# Designing an antibody Fv against a Spongiactinospora ATP-binding protein

The site on this Spongiactinospora ATP-binding protein posed a problem of mixed chemistry. A helix and neighbouring strands presented aromatic and aliphatic side chains, while an adjoining polar loop and scattered charges of both signs lay close by. A binder had to cover the nonpolar surface without leaving buried polar groups unpaired.

Target sequence, possibly a single domain of the protein: MNVQYGVRAPWIGGDTSALNWRRSFHGRVDEIGGARDFVGFLLANTRFAEQAEFAVSEFAGNALRHTISGQRGGWFCVHIGMGANGMAISDHGGPRATVCVAVRDLGGSGIPAIEVREGHESRGGLAAIAEFAVTLGCDGSPQRGHLVWAELGLPEAA

Starting Fv: VH: QVQLVQSGAEVKKPGASVKVSCKASGYTLTSYAIHWVRQAPGQGLEWMGWILLQIDLANYTQMFQGRVTMTRDTSISTAYMEVSRLRSDDTAVYYCARFEKLSPGIYELDVWGKGTTVTVSS VL: QSALTQPPSASGSPGQSVTISCTGTSSDIGDDGYVSWYQQHPGKAPKLMIYEDSKRLSGVPDRFSGSKSGNTASLTVSGLQAEDEADYYCSSNTVLPDTVFGGGTKLTVL

Predicted complex (target, then binder):
């Protein structure tokens, strides 16, 4: 399990070779369903759709619980980035696409959304994401907000 | 009884534009995506793009970048597809189809319009 | 030059079984992607028959079955009937919901 702290999300935020999608949501629990549907639609009919829905739901829930995103007038932003140039060569010689799903929060006081400690209840959700994600990371600060992200890959062999 | 009702056949000259409408009946066009698919005479299905209806977000196949525009008017449950700078090889039947969530992470083109024939000739 | 390869034609006699193949890359069809199948009669819009590799849409007869092995998906029509004469398309979604169709297979009932 590799959690990357202070590392920029792949393909998100200024990578001109990547495809990027984003959508903002009000900082309320009842908006998380729409966030799941957004990533599920964009990744429809792949095993990544369910993984992305789970990851975005956990990231958004953490953003609402632990940052200004969950306060009155707060918001969070869902990102999907895809690397056209970052294709990996599989064991069988074909390129495979990878994707990054992320949630941007508004920061503030408290524990960053991705930071996991032994015994915390949010650890279970992030630990589950770490089991299926190629990489799990966080960029940003309490002052500027965080981008919490998971890279999902299509390896030919596990 | 969900239906997608498309506008009628069009005959156009090369260089013109065509705008096809797709109206949802028995279903409100606010929560799902519409895909557009065309089929030239005697040919297979060719995907053109999709539009997400909750927000005005669309994606097009590379061949149609710069020539196609997909829009929607949710107040009348209608999606639109416009092709500009028509060529004779744009002669085809143009279908709209709704992209429905059947289960978690699974979306399919489960309801199709009857198609709109566009003929491009001099 | 579809990314999904289907035979251009298939045929069988009434009561026989016919299998139509659809071959792509591992990202199109393999363990990470799902395949759908559409039936199209002349002059009609396509109709979704099979999704998620093997699931029949409600109202589709159980003599239509889908399967997948490696990078090849298959549609099998058992107990072939005259009304099964149609074009059949496989499809998948790549990384986005951008739909890729196979070239189509014309099924003839002899």
């Amino acid at each position: 399990m590799n959690v990357q702290y202070g590392v920029r999300a792949p393909w998100i935020g200024g990578d001109t070779s990547a495809l990027n999608w984003r959508r903002s949501f009000h900082g309320r629990v009842d908006e998380i369903g729409g966030a799941r549907d957004f990533v599920g639609f964009l990744l429809a009919n792949t095993r990544f759709a369910e993984q992305a829905e789970f990851a975005v739901s956990e990231f958004a829930g953490n953003a609402l619980r632990h940052t200004i995103s969950g306060q009155r007038g707060g918001w969070f932003c869902v990102h999907i980035g895809m690397g056209a140039n970052g294709m990996a060569i599989s064991d069988h010689g074909g390129p495979r696409a990878t994707v990054c799903v992320a949630v941007r929060d508004l920061g503030g006081s408290g524990i960053p959304a991705i930071e996991v400690r032994e015994g915390h209840e949010s650890r279970g959700g992030l630990a589950a994401i770490a089991e299926f994600a190629v990489t799990l990371g966080c960029d940003g600060s309490p002052q500027r907000g965080h981008l919490v992200w998971a890279e999902l890959g299509l390896p030919e062999a596990a | 009884q969900v239906q997608l009702v498309q506008s009628g056949a069009e005959v156009k000259k090369p260089g013109a534009s065509v705008k096809v409408s797709c109206k949802a009946s028995g279903y409100t066009l606010t929560s799902y995506a519409i895909h557009w698919v065309r089929q030239a005479p005697g040919q297979g299905l060719e995907w053109m793009g999709w539009i997400l209806l909750q927000i005005d977000l669309a994606n097009y196949t590379q061949m149609f970048q710069g020539r196609v525009t997909m829009t929607r008017d949710t107040s009348i449950s209608t999606a639109y597809m416009e092709v500009s700078r028509l060529r004779s090889d744009d002669t085809a039947v143009y279908y709209c189809a709704r992209f429905e969530k059947l289960s978690p992470g699974i979306y399919e083109l489960d309801v199709w319009g009857k198609g709109t024939t566009v003929t491009v000739s001099s | 030059q579809s990314a999904l390869t289907q035979p251009p034609s298939a045929s069988g006699s009434p009561g026989q079984s016919v299998t139509i193949s659809c071959t792509g890359t591992s990202s199109d069809i393999g363990d990470d992607g799902y395949v759908s199948w559409y039936q199209q009669h002349p002059g009609k819009a396509p109709k979704l028959m099979i999704y998620e590799d093997s699931k029949r849409l409600s109202g589709v007869p159980d003599r239509f079955s889908g399967s997948k092995s490696g990078n090849t998906a298959s549609l099998t029509v058992s107990g072939l009937q005259a009304e099964d004469e149609a074009d059949y398309y496989c499809s998948s979604n790549t990384v986005l919901p951008d739909t890729v169709f196979g070239g189509g297979t014309k099924l003839t009932v002899l």

All structures and binding effects described here were computed, and none was measured. Numbering runs sequentially along each chain rather than following an antibody scheme. Binder residues are marked VH or VL, and unmarked residues belong to the target.

In the starting model, VH Ala33, Trp50, Leu52, Phe99 and Tyr107 gathered around the target's Phe41. Residues from both chains hydrogen-bonded to the loop containing Asn45 and Arg47. Each trial was compared with the parent sequence, meaning the best design at that point.

## Trial 1: VH L52D and F99G, VL S26A and N93S

VH Leu52 in CDR-H2 lay against Phe41, and VH Phe99 in CDR-H3 covered Phe41 and Ala44. VL Asn93 in CDR-L3 hydrogen-bonded to Asn45, while VL Ser26 had no lasting target contact.

Predicted affinity fell sharply, and the variant was discarded. It could not be placed reliably on the target. Putting a charge beside Phe41 while removing a neighbouring ring probably spoiled the nonpolar contact, although no single replacement could be blamed.

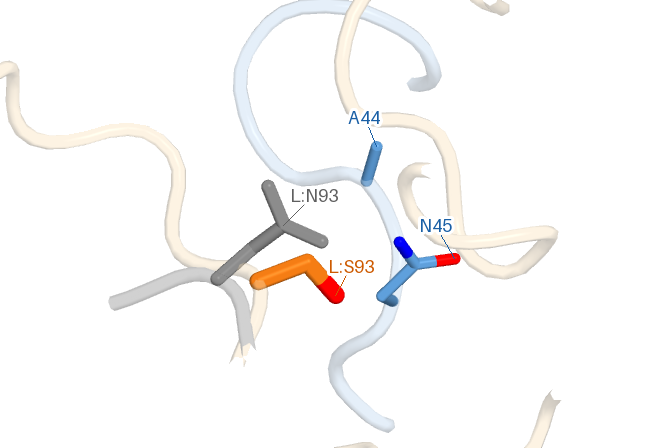
VL N93S near target Ala44 and Asn45, with the variant overlaid on the parent's pose, the old side chain gray, the new one orange and target residues blue. Dashes in these pictures mark polar contacts in a single prediction; the text follows the consensus of the predictions, so the two can differ.

## Trial 2: VH L57F, G105T and Y107R, VL D32S

VH Leu57 in CDR-H2 touched Trp21. In CDR-H3, VH Gly105 and Tyr107 hydrogen-bonded to Asn45 through their backbones, and the tyrosine also covered Gly40, Phe41 and Ala44. VL Asp32 in CDR-L1 held Arg47 by a backbone hydrogen bond and a salt bridge.

The combination was far inferior by the score and was dropped. No dependable binding geometry emerged, and with several parts of the interface altered together, the cause remained open.

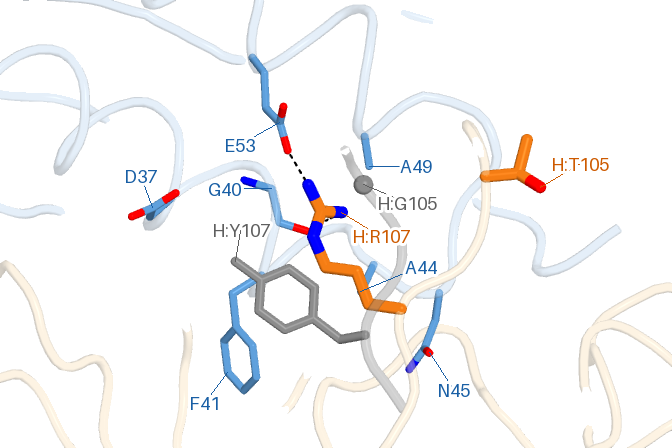
VH Y107R and G105T with target Asp37, Phe41, Ala44, Asn45 and Glu53.

## Trial 3: VH F99L

This replacement exchanged the ring that contacted Phe41 and Ala44 for a smaller, branched hydrocarbon.

It was predicted to be severely damaging, so VH Phe99 stayed. The model no longer settled on a pose. Hydrophobicity alone was apparently insufficient, and the size or flat face of the ring probably mattered for the fit against the helix.

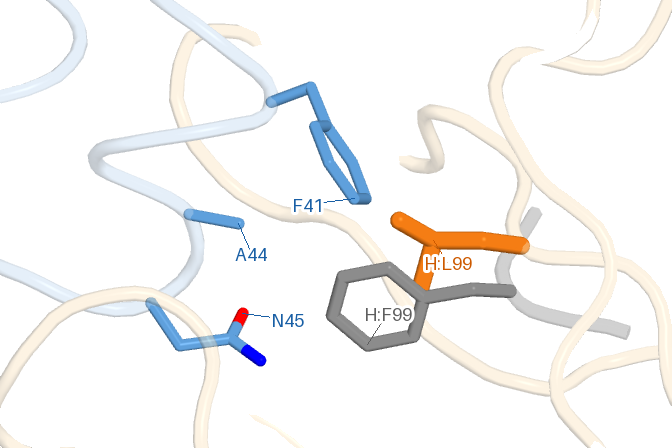
VH F99L with target Phe41, Ala44 and Asn45.

## Trial 4: VH G105Q

Glutamine added a side chain at VH Gly105, whose backbone paired with that of Asn45.

Predicted affinity decreased steeply, and the glycine was retained. The variant's placement was uncertain. Glycine permits close approach and unusual backbone angles, either of which this part of CDR-H3 may have needed.

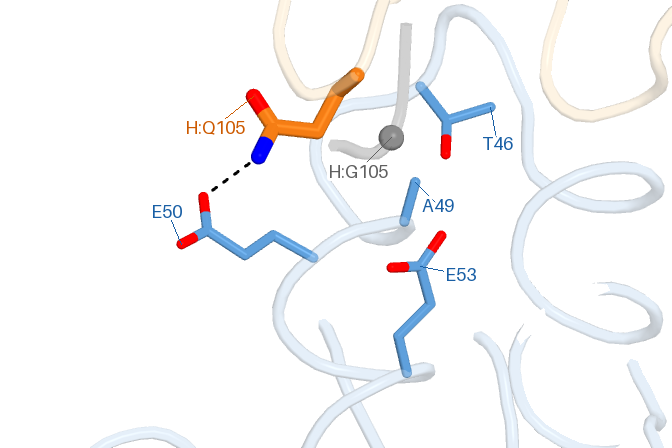
VH G105Q with target Thr46, Ala49, Glu50 and Glu53.

## Trial 5: VL Y34F

VL Tyr34 in CDR-L1 rested against Asn45 and Thr46 and made a main-chain hydrogen bond with Asn45. The replacement removed only its hydroxyl.

The change was predicted to be tolerated but offered no clear gain, and the parent sequence stood. Phenylalanine reproduced the same contacts, suggesting that the hydroxyl contributed little.

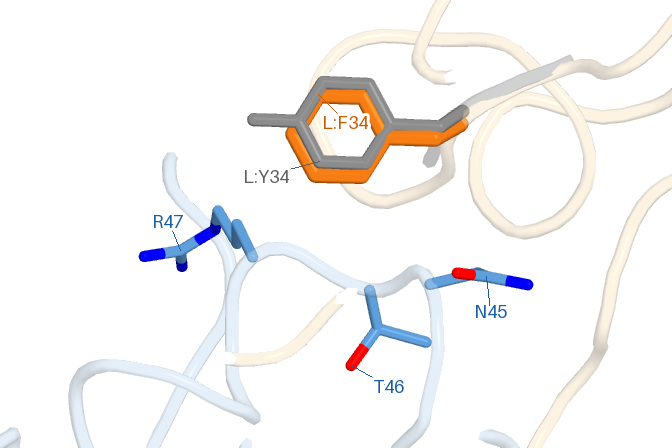
VL Y34F with target Asn45, Thr46 and Arg47.

## Trial 6: VH Y107F and E108P, VL Y34E and V95A

VH Tyr107 lay along the Phe41 helix, and VL Tyr34 against Asn45 and Thr46. VH Glu108 only grazed Asn45, and VL Val95 brushed Leu42 and Met82.

The modelled interaction got much weaker, and none of the replacements was kept. There was no trustworthy complex to inspect. Trading the VL Tyr34 ring for a charge, or constraining CDR-H3 with proline, were plausible but unseparated causes.

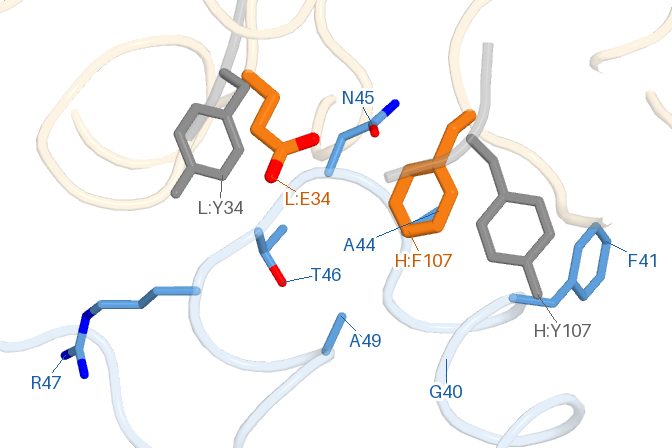
VH Y107F and VL Y34E, overlaid on the parent's pose, with target Phe41, Ala44, Asn45, Thr46 and Arg47.

## Trial 7: VL G33F

VL Gly33 in CDR-L1 made only glancing contact with Asn45. The replacement put a large aromatic side chain there.

Predicted affinity rose, and VL G33F entered the parent sequence. The new ring lay against Thr46. Elsewhere, VH Tyr32 gained contact with Asp37 and Phe41, and VL Leu96 with Leu42. The ring probably filled unused space beside the target loop and may have helped the whole Fv seat more closely.

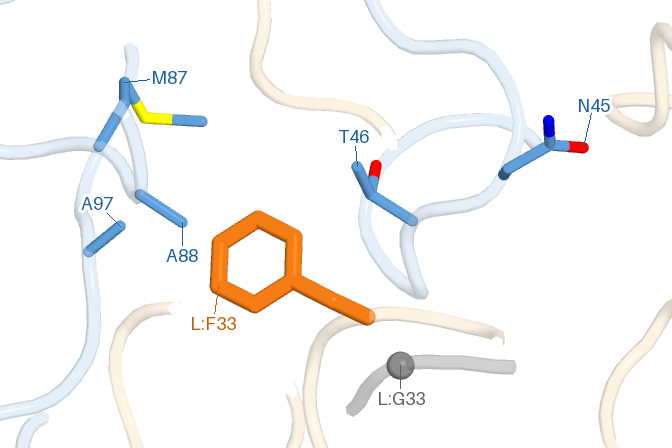
VL G33F with target Asn45, Thr46, Met87, Ala88 and Ala97.

## Trial 8: VH Y107T

Threonine shortened the CDR-H3 residue that covered Gly40, Phe41 and Ala44 and hydrogen-bonded through its backbone to Asn45.

By the score, the variant was far inferior, and it was set aside. It lacked a well-defined pose. A short, β-branched side chain probably could not reach across the helix surface as tyrosine had.

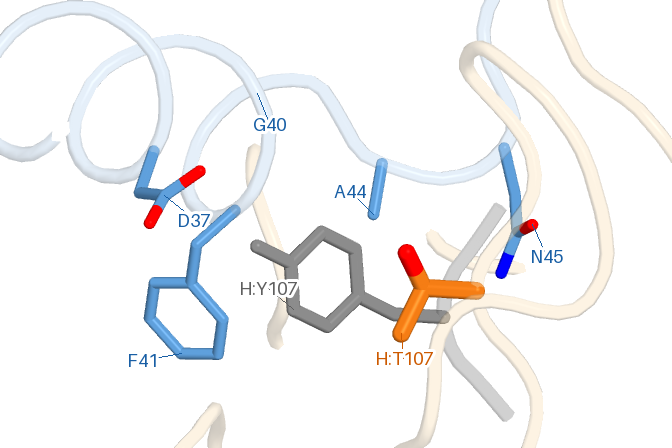
VH Y107T with target Asp37, Gly40, Phe41, Ala44 and Asn45.

## Trial 9: VL D32S

In the parent sequence, VL Asp32 now formed salt bridges with Arg47 and Arg96, touched Phe48, and kept its backbone bond to Arg47. Serine removed the charge.

Predicted affinity increased, and the replacement was carried forward. The backbone bond survived while the salt bridges disappeared. VH Pro104 gained contact with Glu50, and VL Leu96 shifted from Trp21 and Leu42 toward Thr46. These contacts did not fully explain the gain, but exposed salt bridges may barely repay the cost of desolvation. The result also suggested that this replacement had not driven the loss in trial 2.

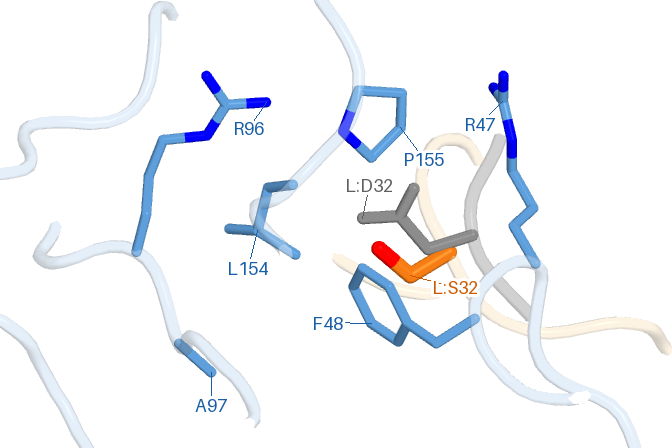
VL D32S with target Arg47, Phe48, Arg96 and Leu154.

## Trial 10: VL Y34Q

VL Tyr34 by then spanned Asn45, Thr46 and Arg47, with its backbone still bonded to Asn45. Glutamine offered a flexible, polar side chain instead.

Predicted affinity fell heavily, so the tyrosine remained. Glutamine preserved the Asn45 interactions but lost Thr46 and Arg47. VH Gly105 also lost a hydrogen bond to Glu53, and VH Tyr107 lost its contact with Gly40 and its bond to the Asp37 backbone. Together with trial 5, this pointed to the aromatic ring as a support for the wider interface.

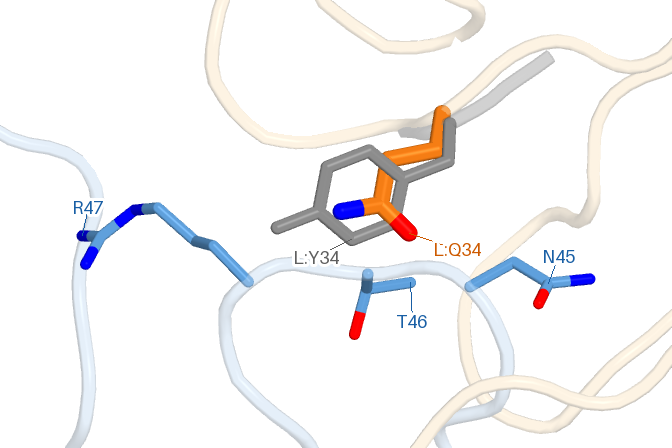
VL Y34Q with target Asn45, Thr46 and Arg47.

## Trial 11: VL S26D

This replacement added a negative charge at VL Ser26, a CDR-L1 position with no persistent target contact.

Predicted affinity was essentially unchanged, and the aspartate was not adopted. It too stayed clear of the target, which probably explained its lack of effect. VH Trp50 picked up Leu42, while VL Asp28 came near the like-charged Asp91.

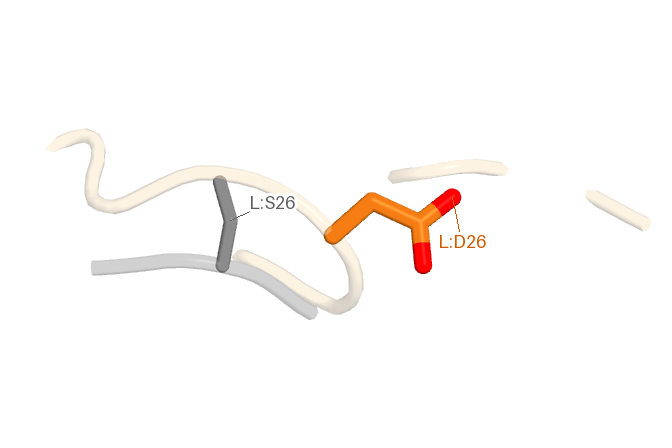
VL S26D, with the parent overlaid on the variant's pose and no target residue near enough to draw.

## Trial 12: VH G105E and Y107F, VL S27H and L96I

VH Gly105 hydrogen-bonded to Asn45 and Glu53. VH Tyr107 covered the helix and bonded to Asn45 and the Asp37 backbone. VL Leu96 in CDR-L3 touched Leu43, Thr46 and Met82, whereas VL Ser27 had no regular partner.

The set was predicted to be highly damaging and was rejected. No credible pose was found. VH G105E was a reasonable suspect, given trial 4 and the nearby acidic Glu50 and Glu53, but its effect was not isolated.

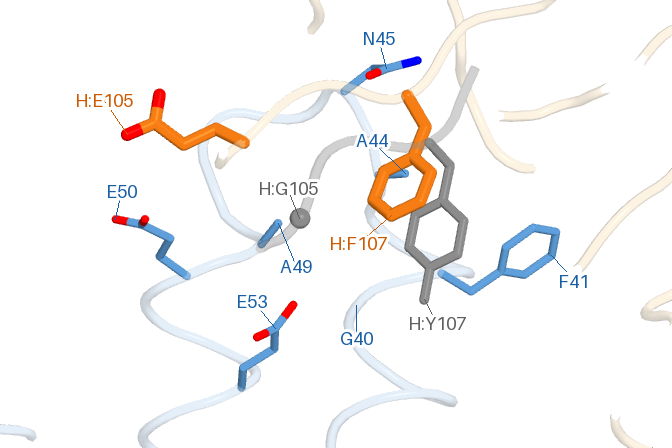
VH Y107F and G105E with target Phe41, Ala44, Asn45, Glu50 and Glu53.

## Trial 13: VH I106L and Y107K, VL S32F and L96Q

VH Ile106 only skimmed Asn45, next to the helix-covering VH Tyr107. VL Ser32 made its backbone bond with Arg47, and VL Leu96 lay against Leu43, Thr46 and Met82.

The modelled interaction became far weaker, leaving the parent sequence in place. The variant's position on the target was unresolved. Crowding at VL position 32 or lost nonpolar contact at VH 107 and VL 96 could each have contributed.

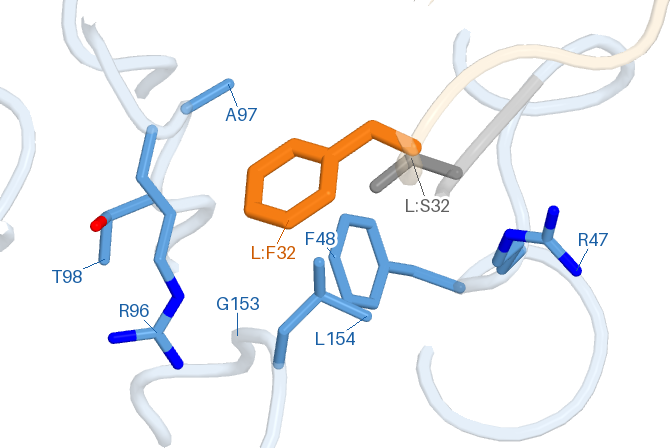
VL S32F with target Arg47, Phe48, Arg96 and Leu154.

## Trial 14: VH L52F

Phenylalanine enlarged VH Leu52, the CDR-H2 side chain adjoining Phe41.

The variant was about level by the score, and leucine was kept. The ring reached Phe38 as well as Phe41, and VH Gln54 gained a hydrogen bond to Arg23. However, VH Tyr32 lost Phe41 and VH Tyr107 lost its bond to Asp37, so gains and losses may have cancelled.

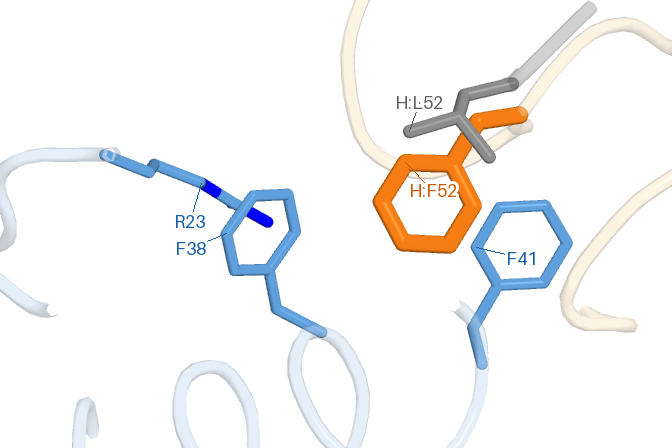
VH L52F with target Arg23, Phe38 and Phe41.

## Trial 15: VH I55Y, L57E and Y107R, VL N93R

In CDR-H2, VH Ile55 touched Arg23 and VH Leu57 touched Trp21. VH Tyr107 covered Gly40, Phe41 and Ala44, with hydrogen bonds to Asp37 and Asn45. VL Asn93 hydrogen-bonded to Asn45.

The combination was predicted to be advantageous and became the parent sequence. VH Tyr55 lay against Arg23, with which VH Glu57 formed a salt bridge. VH Arg107 paired with Asp37 while preserving the contacts with Phe41 and Ala44 and the backbone bond to Asn45. VL Arg93 touched Asn45 and hydrogen-bonded to the backbones of Leu42 and Ala44. VH Trp50 gained Leu42, but VH Lys101 lost Asp37, VH Gly105 lost Glu53 and VL Leu96 lost Leu43.

Better charge pairing and capping of the helix end probably helped, although no replacement earned individual credit. Arginine could evidently occupy VH position 107 in this setting, making VH G105T a likelier culprit in trial 2.

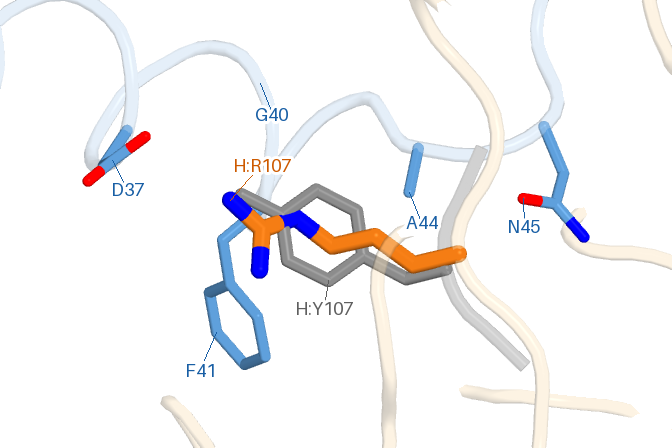
VH Y107R with target Asp37, Gly40, Phe41, Ala44 and Asn45.

## Trial 16: VL V95I

Isoleucine added a carbon to VL Val95, a CDR-L3 residue that had no consistent target contact in the parent sequence.

Predicted affinity held steady, and the replacement was not taken forward. The longer side chain reached Asn85, a peripheral contact that apparently added little. VL Asp53 gained a salt bridge with Arg47, perhaps offset by the approach of VL Lys68 to the same arginine.

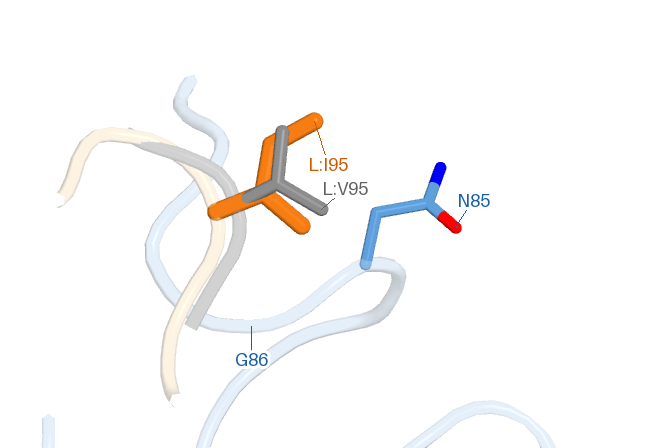
VL V95I with target Asn85 and Gly86.

## The resulting design

The best design came from trial 15 and carried VH I55Y, L57E and Y107R with VL D32S, G33F and N93R. It was far superior to the starting Fv by the score, although confidence in its modelled interface was only moderate.

Final sequence: VH: QVQLVQSGAEVKKPGASVKVSCKASGYTLTSYAIHWVRQAPGQGLEWMGWILLQYDEANYTQMFQGRVTMTRDTSISTAYMEVSRLRSDDTAVYYCARFEKLSPGIRELDVWGKGTTVTVSS VL: QSALTQPPSASGSPGQSVTISCTGTSSDIGDSFYVSWYQQHPGKAPKLMIYEDSKRLSGVPDRFSGSKSGNTASLTVSGLQAEDEADYYCSSRTVLPDTVFGGGTKLTVL

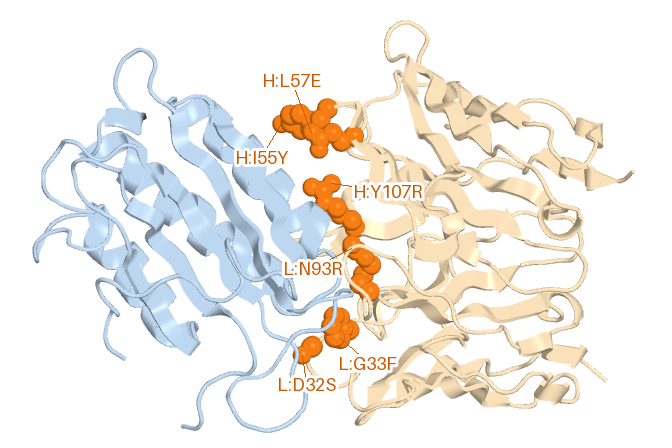
The whole final complex, with the target pale blue, the binder pale orange and side chains that differ from the start shown as orange spheres.

## What this target wanted from a binder

The predictions favored a nonpolar enclosure around Phe41, formed by VH Tyr32, Ala33, Trp50, Leu52 and Phe99. VH position 99 preferred phenylalanine to leucine, whereas position 52 accepted either. VH position 107 suited a long side chain, tyrosine or arginine, that covered the helix and reached Asp37.

Along the loop from Asn45 to Arg47, the models favored backbone hydrogen bonds supported by glycine at VH 105, aromatic rings at VL 33 and 34, and a small neutral serine at VL 32. Tyrosine at VH 55 and glutamate at VH 57 facing Arg23, with arginine at VL 93 at the helix end, were supported only as a group with VH Arg107.

The predictions argued against shrinking VH 99 or 107, adding a side chain at VH 105, or removing the ring at VL 34. Peripheral replacements at VL 26 and 95 offered little, and a salt bridge to Arg47 was not worth preserving for its own sake.